Interviewer: The target is fungal prefoldin subunit 6: MTYQSKLETISKNYQKTQDELFRMLEAQQKLNSQFQENKLVQKEFSILENEAIIYKLTGPILIKQKKSEAILNVKKRLEYIETEM

The starting nanobody, numbered sequentially along its chain, is: QVQLVESGGGLVQAGGSLRLSCAVSGRTLSGALFGWFRQAPGKEREFVAGIRVSDGQRYVADSAKGRFTISRDNAKNSVYLQMDSLKPEDTALYYCAAIRYPALLHYVSVAFFGYWGQGTQVTVSS

The two are predicted to dock like this:
């Protein structure tokens, strides 16, 4: 292995590592943002009237949901985000 | 911060068409959802259609499926509701609205929209 070839390998690995770190930082920031906003959703649900109409957005589809199901789904999402953080 | 102004309402015969416009001004939130809601006399305000800014995903309530189309023109900073095959039961005050929090994009309720226009009247005669 030539000296020049070894330098090229190190440089490529360094760049790859920097790219991976940058993606990880972006992923962590996204998880933090999702957590805070799902906490706000949880709070908004806690003050809704029981008869409030809630639709879940699933791709292009609106699915009417009971308040209790929506609250449970948000709780599960928060638990999932916490395990990933 | 966000201002919404509706236009395009009016009187139309059953089977006809109208196009509602919503001019959006001010700062647009990343991941925002814009929606059209309507309120008929004596009824609660209900969701009609929505469009997500980030990916253009569209949503239409069952009552309007196949008849109403929501769209967005980024250049004009406007949201539109094309209403076809109109029925007398579509008569209502139509509001343009924007969601208060990006995470609420998974759910829609009147309570989650924090920015509202003043409304434009649509009246469908038989």

Designer: Every structure and change in binding here is predicted, not measured.

Interviewer: The first design is H106G/Y107L, in the binder's CDR3. His106 pairs backbones with target Leu57, and Tyr107 rests against target Phe45, Ile54, Lys56, Ala70 and Val74. What happens?

Designer: Computed binding goes down, so the starting nanobody remains the template, the best design so far. No reliable pose emerges. Leucine may underfill the tyrosine's site, and glycine may loosen the loop.

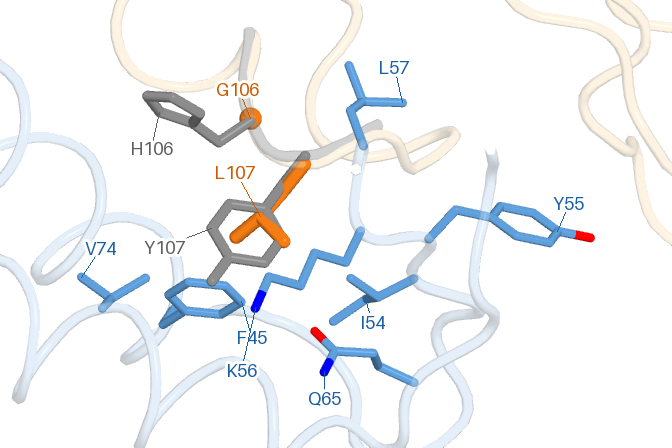
Y107L and H106G near target Phe45, Lys56 and Leu57, with old side chains gray, new ones orange and target residues blue. Only one of the repeated predictions is pictured each time, with dashes for its possible hydrogen bonds; the text follows the consensus of the predictions, so the two can differ.

Interviewer: What about T28I/Q57K/P102A/A111D? Binder Thr28 and Pro102 lack steady contacts, Gln57 grazes target Gly59 and Pro60, and Ala111 grazes target Leu48.

Designer: The set is predicted to weaken binding. The binder cannot be placed with confidence. A charge beside hydrophobic Leu48 might be unwelcome, but such faint contacts explain little.

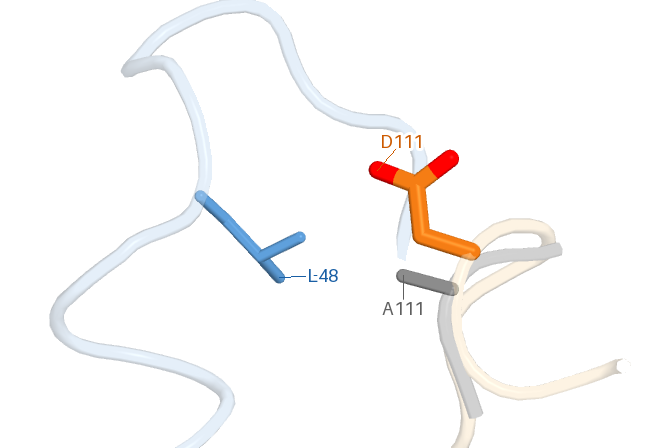
A111D beside target Leu48.

Interviewer: Y59V/H106Y/Y107E/V108F changes binder His106 and Tyr107 again. It also replaces Tyr59, which covers target Leu57, Pro60 and Leu62, and Val108, which touches target Leu57 and pairs backbones with Tyr55. How does it fare?

Designer: It is predicted to be very damaging. No dependable pose results. Plausibly, glutamate suits a largely hydrophobic site poorly and valine covers less surface than tyrosine, though no mutation is isolated.

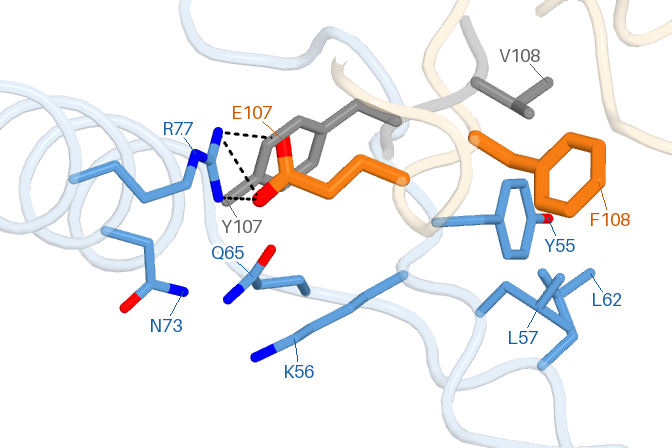
Y107E and V108F near target Tyr55, Lys56 and Leu57.

Interviewer: R58K/V108A shortens that same valine and replaces binder Arg58, which only brushes target Pro60. What is the result?

Designer: Predicted binding weakens, and the pose is uncertain. Alanine can still make backbone bonds, but branched valine favors an extended strand and probably covers target Leu57 better.

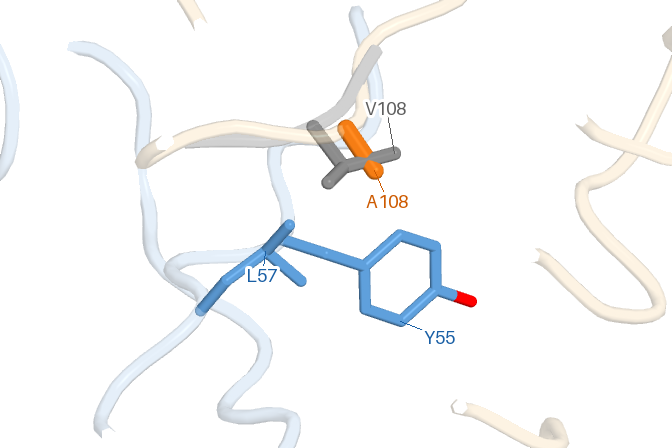
V108A beside target Tyr55 and Leu57.

Interviewer: And P102H/H106D? Binder Pro102 has no steady partner, while His106 has its backbone bond to target Leu57.

Designer: This pair is predicted to strengthen binding and becomes the template. Asp106 keeps the backbone bond and adds a salt bridge to target Arg77, while His102 makes a backbone hydrogen bond to target Glu37, something proline cannot donate. Binder Tyr59 also gains a hydrogen bond to the target's Gly59 backbone, and Tyr107 one to target Gln65. Either mutation could be responsible.

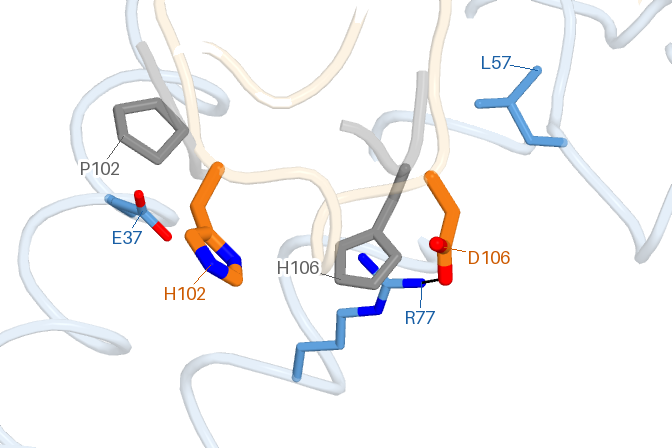
H106D and P102H with target Glu37, Leu57 and Arg77.

Interviewer: Binder Tyr59 now lies across target Leu57 and Gly59 through Leu62, while Leu104 has no stable contact. What does Y59D/L104F do?

Designer: Computed binding goes down sharply, leaving no trustworthy pose. A short, charged aspartate is probably a poor substitute for a ring on that nonpolar patch, although Phe104 may contribute.

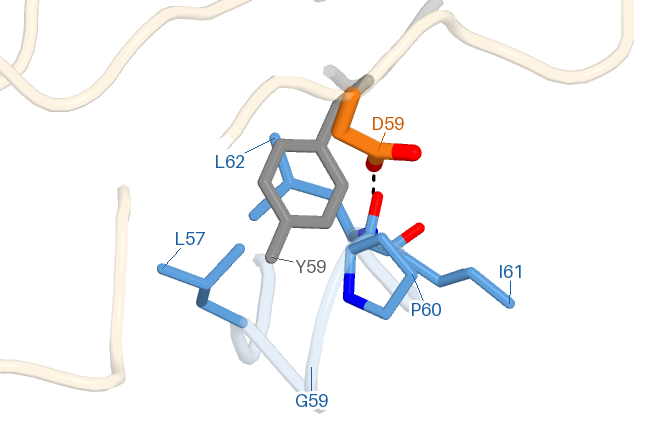
Y59D with target Leu57, Pro60 and Leu62.

Interviewer: D106G/A111L replaces the binder's bridge to target Arg77 and the alanine at the edge of target Leu48. What follows?

Designer: It is predicted to weaken binding greatly. The placement is unresolved, but glycine cannot form the salt bridge and may make the backbone pairing with target Leu57 harder to hold. The leucine's share is unknown.

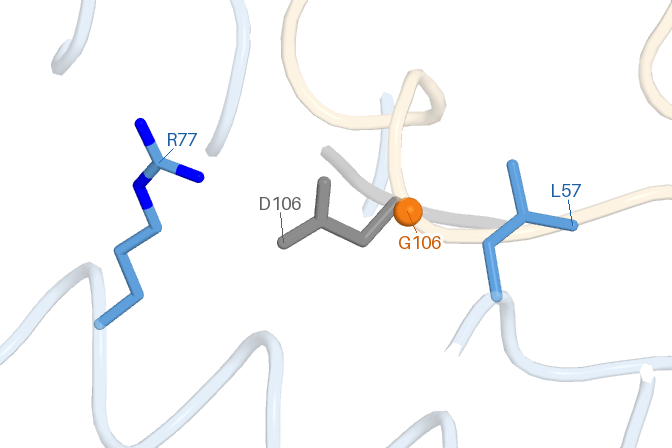
D106G near target Leu57 and Arg77.

Interviewer: Take Q57K/H102L. Binder Gln57 leans on target Pro60, and His102 has its backbone bond to target Glu37.

Designer: The pair is predicted to be damaging. Without a reliable pose, I cannot tell whether either contact survives.

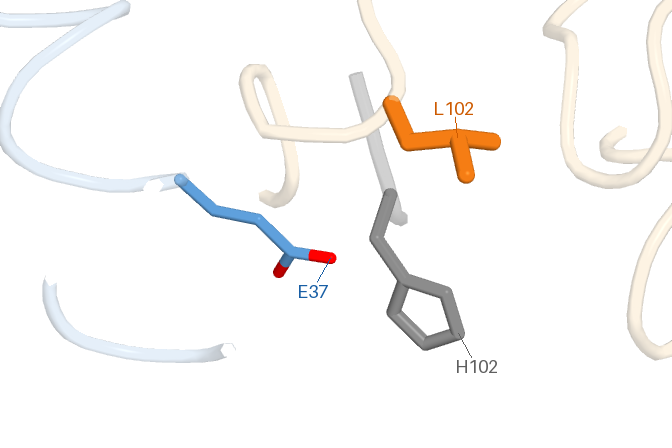
H102L beside target Glu37.

Interviewer: What if those two residues become leucines, in Q57L/H102L?

Designer: Computed binding goes down here too. Binder Leu57 just brushes target Gly59, and Leu102 touches target Glu37 without the hydrogen bond. H102L, common to both designs, is a suspect, but both also lose Gln57.

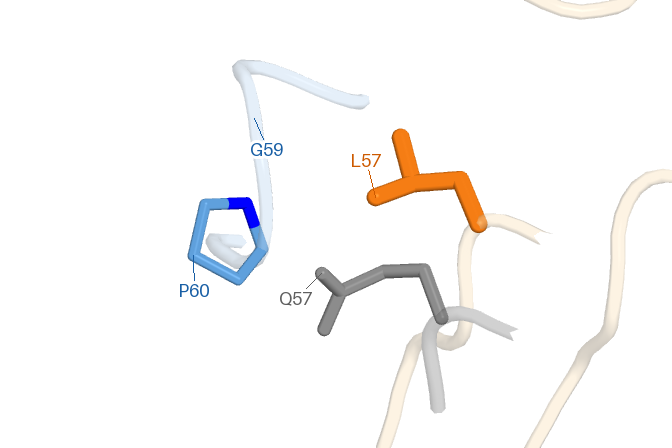
Q57L near target Gly59 and Pro60.

Interviewer: Q57N/A111V shortens the binder's glutamine on target Pro60 and enlarges the alanine near target Leu48. How does that compare?

Designer: It is predicted to weaken binding, with no clear pose. Asparagine might fall short of Pro60, or valine might crowd its neighbors.

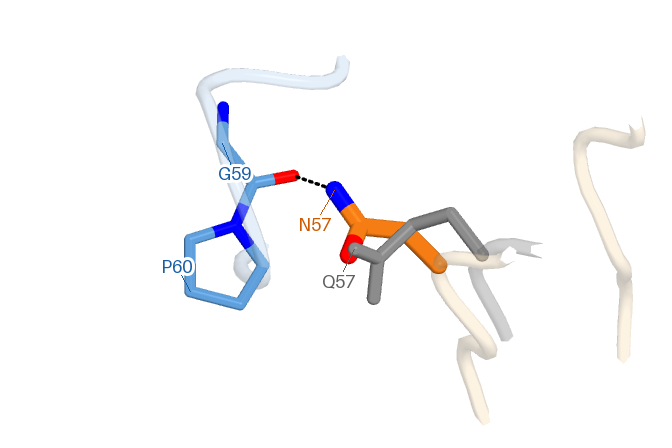
Q57N near target Gly59 and Pro60.

Interviewer: R58V/L104Y changes binder Arg58, which skims target Pro60, and Leu104, which has no steady partner. Does it matter?

Designer: It is predicted to be damaging. Val58 still skims Pro60, and Tyr104 reaches target Gln34. Binder Tyr107 gains packing against target Asn73 but loses its hydrogen bond to Gln65, which may outweigh the additions.

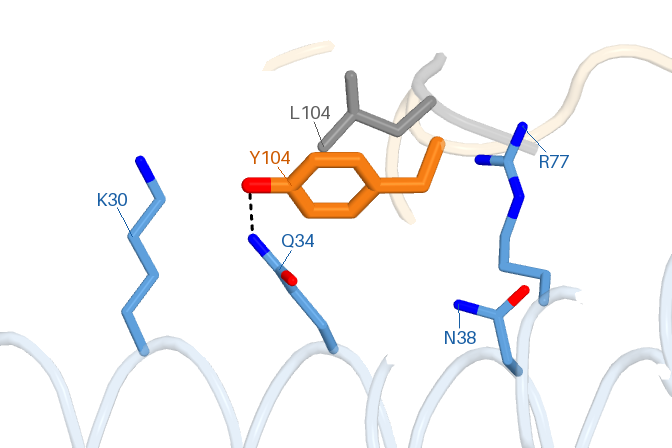
L104Y with target Lys30, Gln34, Asn38 and Arg77.

Interviewer: How about D106F/Y107I? Binder Asp106 bonds to target Leu57 and Arg77. Tyr107 sits against target Phe45, Lys56 and Ala70 and hydrogen-bonds to Gln65 and Asn73.

Designer: Computed binding goes far down, and no convincing pose remains. Neither new side chain can form a salt bridge or hydrogen bond, and isoleucine lacks the broad ring, so both polar bonding and packing probably suffer.

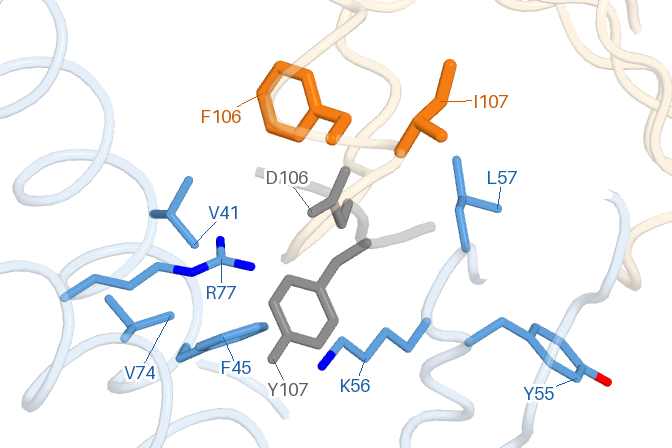
Y107I and D106F laid onto the earlier design's pose, near target Phe45, Lys56, Leu57 and Arg77.

Interviewer: Consider H102K/L104S/D106H/F112Y. Binder His102 bonds to target Glu37, Leu104 is unengaged, Asp106 bridges to target Arg77, and Phe112 lies on target Glu44 and Phe45.

Designer: The combination is predicted to be advantageous and is the new template. The pose shifts, and target Glu44 receives a salt bridge from Lys102 and a backbone hydrogen bond from Ser104. Tyr112 bonds to the backbone of target Glu44 and Phe45 and reaches Ile47 and Leu48, while His106 keeps the Leu57 pairing and bonds to target Glu37.

In the binder's framework, Phe47 and Val60 gain backbone bonds to target Tyr55 and Pro60, respectively. Together these gains seem to outweigh losing the Arg77 bridge, binder Gln57's packing, and the bonds to target Gly59 and Gln65.

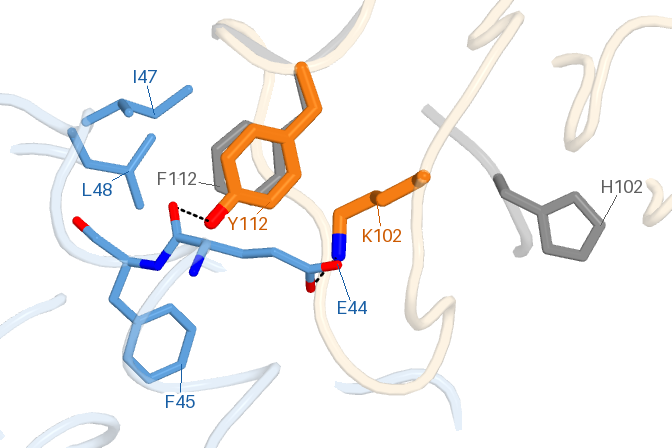
F112Y and H102K with target Glu44, Phe45, Ile47 and Leu48, the old binder laid onto the new pose.

Interviewer: Y59H/Y112H replaces that new tyrosine and binder Tyr59, which covers target Leu57, Gly59, Pro60 and Leu62. What do histidines do?

Designer: They are predicted to weaken binding substantially. In a shifted pose, His59 touches target Pro60 and Ile61, and His112 bonds to target Glu44 but misses Ile47 and Leu48. Despite new packing elsewhere, binder Val60 loses its backbone pairing with target Pro60 and Leu62. The smaller, more polar rings may not hold that arrangement.

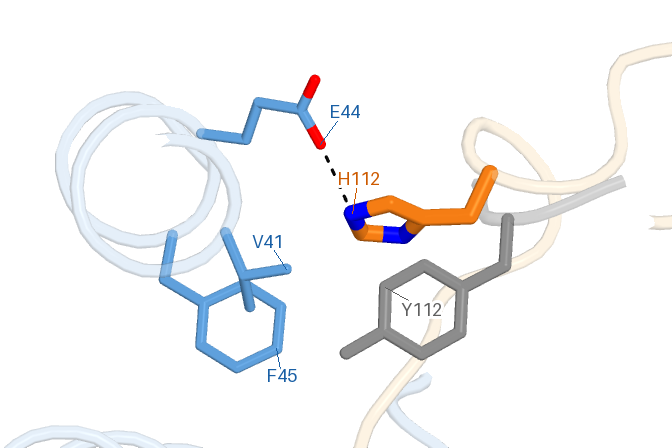
Y112H with target Val41, Glu44 and Phe45, the old binder laid onto the new pose.

Interviewer: And K102F/H106F, where binder Lys102 bridges to target Glu44 and His106 bonds to target Glu37 and Leu57?

Designer: Computed binding goes down steeply. Each phenylalanine rests against the corresponding glutamate, and the Leu57 backbone pairing survives. The likely cost is giving two acidic groups nonpolar neighbors in place of bonding partners.

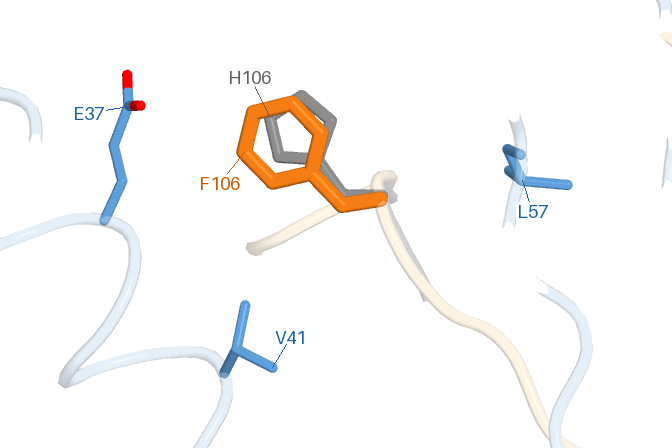
H106F with target Glu37, Val41 and Leu57.

Interviewer: S104L/L105P/Y107W/Y112F replaces binder Ser104 and Tyr112, both bonded to target Glu44, and Leu105, which grazes target Leu57. Tyr107 currently contacts target Val41, Phe45, Ile54, Lys56 and Val74. What is the outcome?

Designer: The design is predicted to be damaging. Leu104 meets target Leu57, Pro105 meets target Val41, and Trp107 fills much of the tyrosine's site, bonding to target Gln65. Positions 104 and 112 lose their hydrogen bonds, and new bonds from binder Arg100 and Tyr101 to target Glu44 apparently do not compensate.

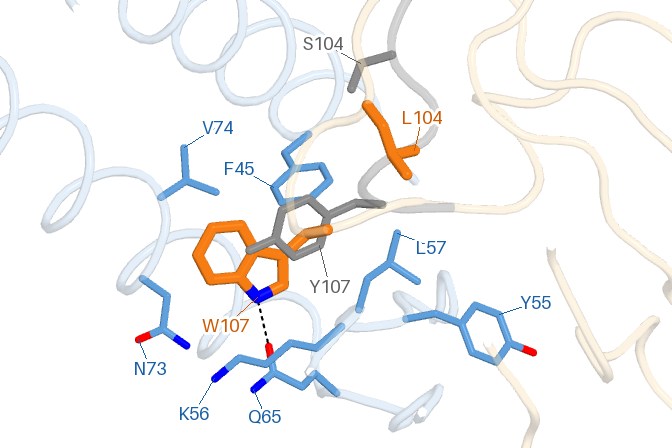
Y107W and S104L near target Phe45, Leu57, Gln65 and Val74.

Interviewer: R100T/Y101W changes two binder residues with no steady target contact in the template. What happens?

Designer: Computed binding goes up, making this the template. Trp101 settles against target Glu44, while Thr100 stays unengaged. Binder Ser104 and His106 gain packing on target Leu40 and Val41, respectively. The larger ring may seat the loop better along the helix, though the threonine could help indirectly.

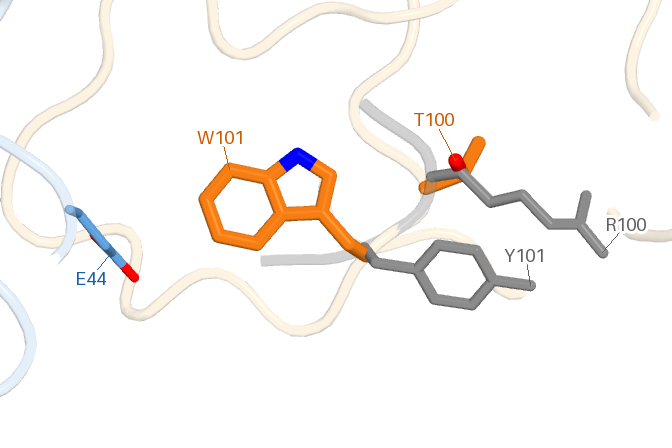
Y101W and R100T with target Glu44.

Interviewer: What of S104N/Y112D? Binder Ser104 touches target Leu40 and hydrogen-bonds to Glu44. Tyr112 bonds to that glutamate's backbone and lies against it, Ile47 and Leu48.

Designer: It is predicted to be severely damaging. Asn104 touches target Val41 instead, Asp112 has no stable contact, and binder Trp101 leaves target Glu44, although Lys102 regains a salt bridge there. Aspartate lacks the ring and may be repelled by the glutamate.

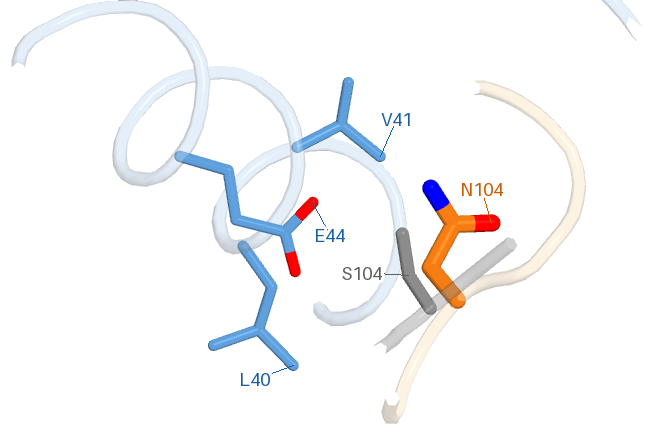
S104N with target Leu40, Val41 and Glu44.

Interviewer: W101L/Y112F replaces the binder's tryptophan on target Glu44 and the tyrosine bonded to that residue's backbone. How does it fare?

Designer: Predicted binding weakens markedly. Leu101 only brushes target Leu40, and Phe112 contacts target Glu44, Phe45 and Leu48 without a hydrogen bond. Binder Ser104 loses its hold on Leu40 and Glu44, though His106 and Tyr107 gain bonds to target Arg77 and Asn73. The tryptophan and the hydroxyl may jointly position the loop.

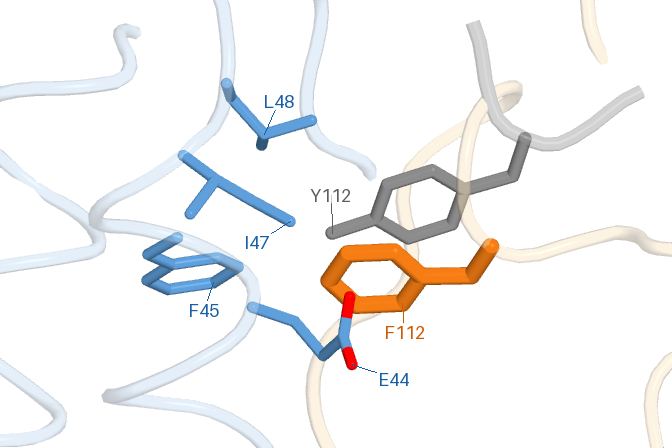
Y112F with target Glu44, Phe45, Ile47 and Leu48.

Interviewer: Which design comes out best overall?

Designer: The one carrying R100T/Y101W/P102K/L104S/F112Y, with position 106 back at histidine. It is predicted to bind far better than the start, with a confidently modelled interface.

Its sequence is: QVQLVESGGGLVQAGGSLRLSCAVSGRTLSGALFGWFRQAPGKEREFVAGIRVSDGQRYVADSAKGRFTISRDNAKNSVYLQMDSLKPEDTALYYCAAITWKASLHYVSVAYFGYWGQGTQVTVSS

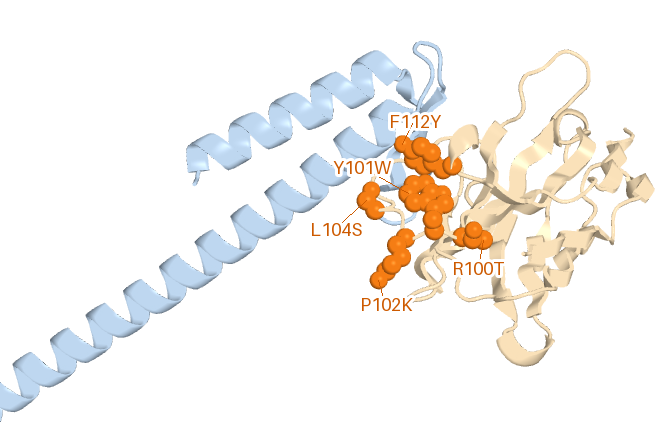
The whole final complex, with the target pale blue, the binder pale orange and side chains that differ from the start as orange spheres.

Interviewer: So what does this target want from a binder?

Designer: The predictions favor backbone bonding along the target's strands and adjoining loop: binder His106 to Leu57, Val108 and Phe47 to Tyr55, and Val60 to Pro60 and Leu62, with Ser109 bonding to the Ile53 backbone. They also favor keeping binder Tyr59 over the target's Pro60 patch, Tyr107 among its Phe45, Ile54 and Val74, and valine at 108.

Around target Glu44, they favor a binder with tryptophan at 101, a small hydrogen-bonding serine at 104 and tyrosine at 112, with polar side chains at 102 and 106. They disfavor acidic or smaller replacements for the three tyrosines, glycine or phenylalanine at 106, and leucine or phenylalanine at 102. Since every design changes several residues, these preferences are inferred from combinations.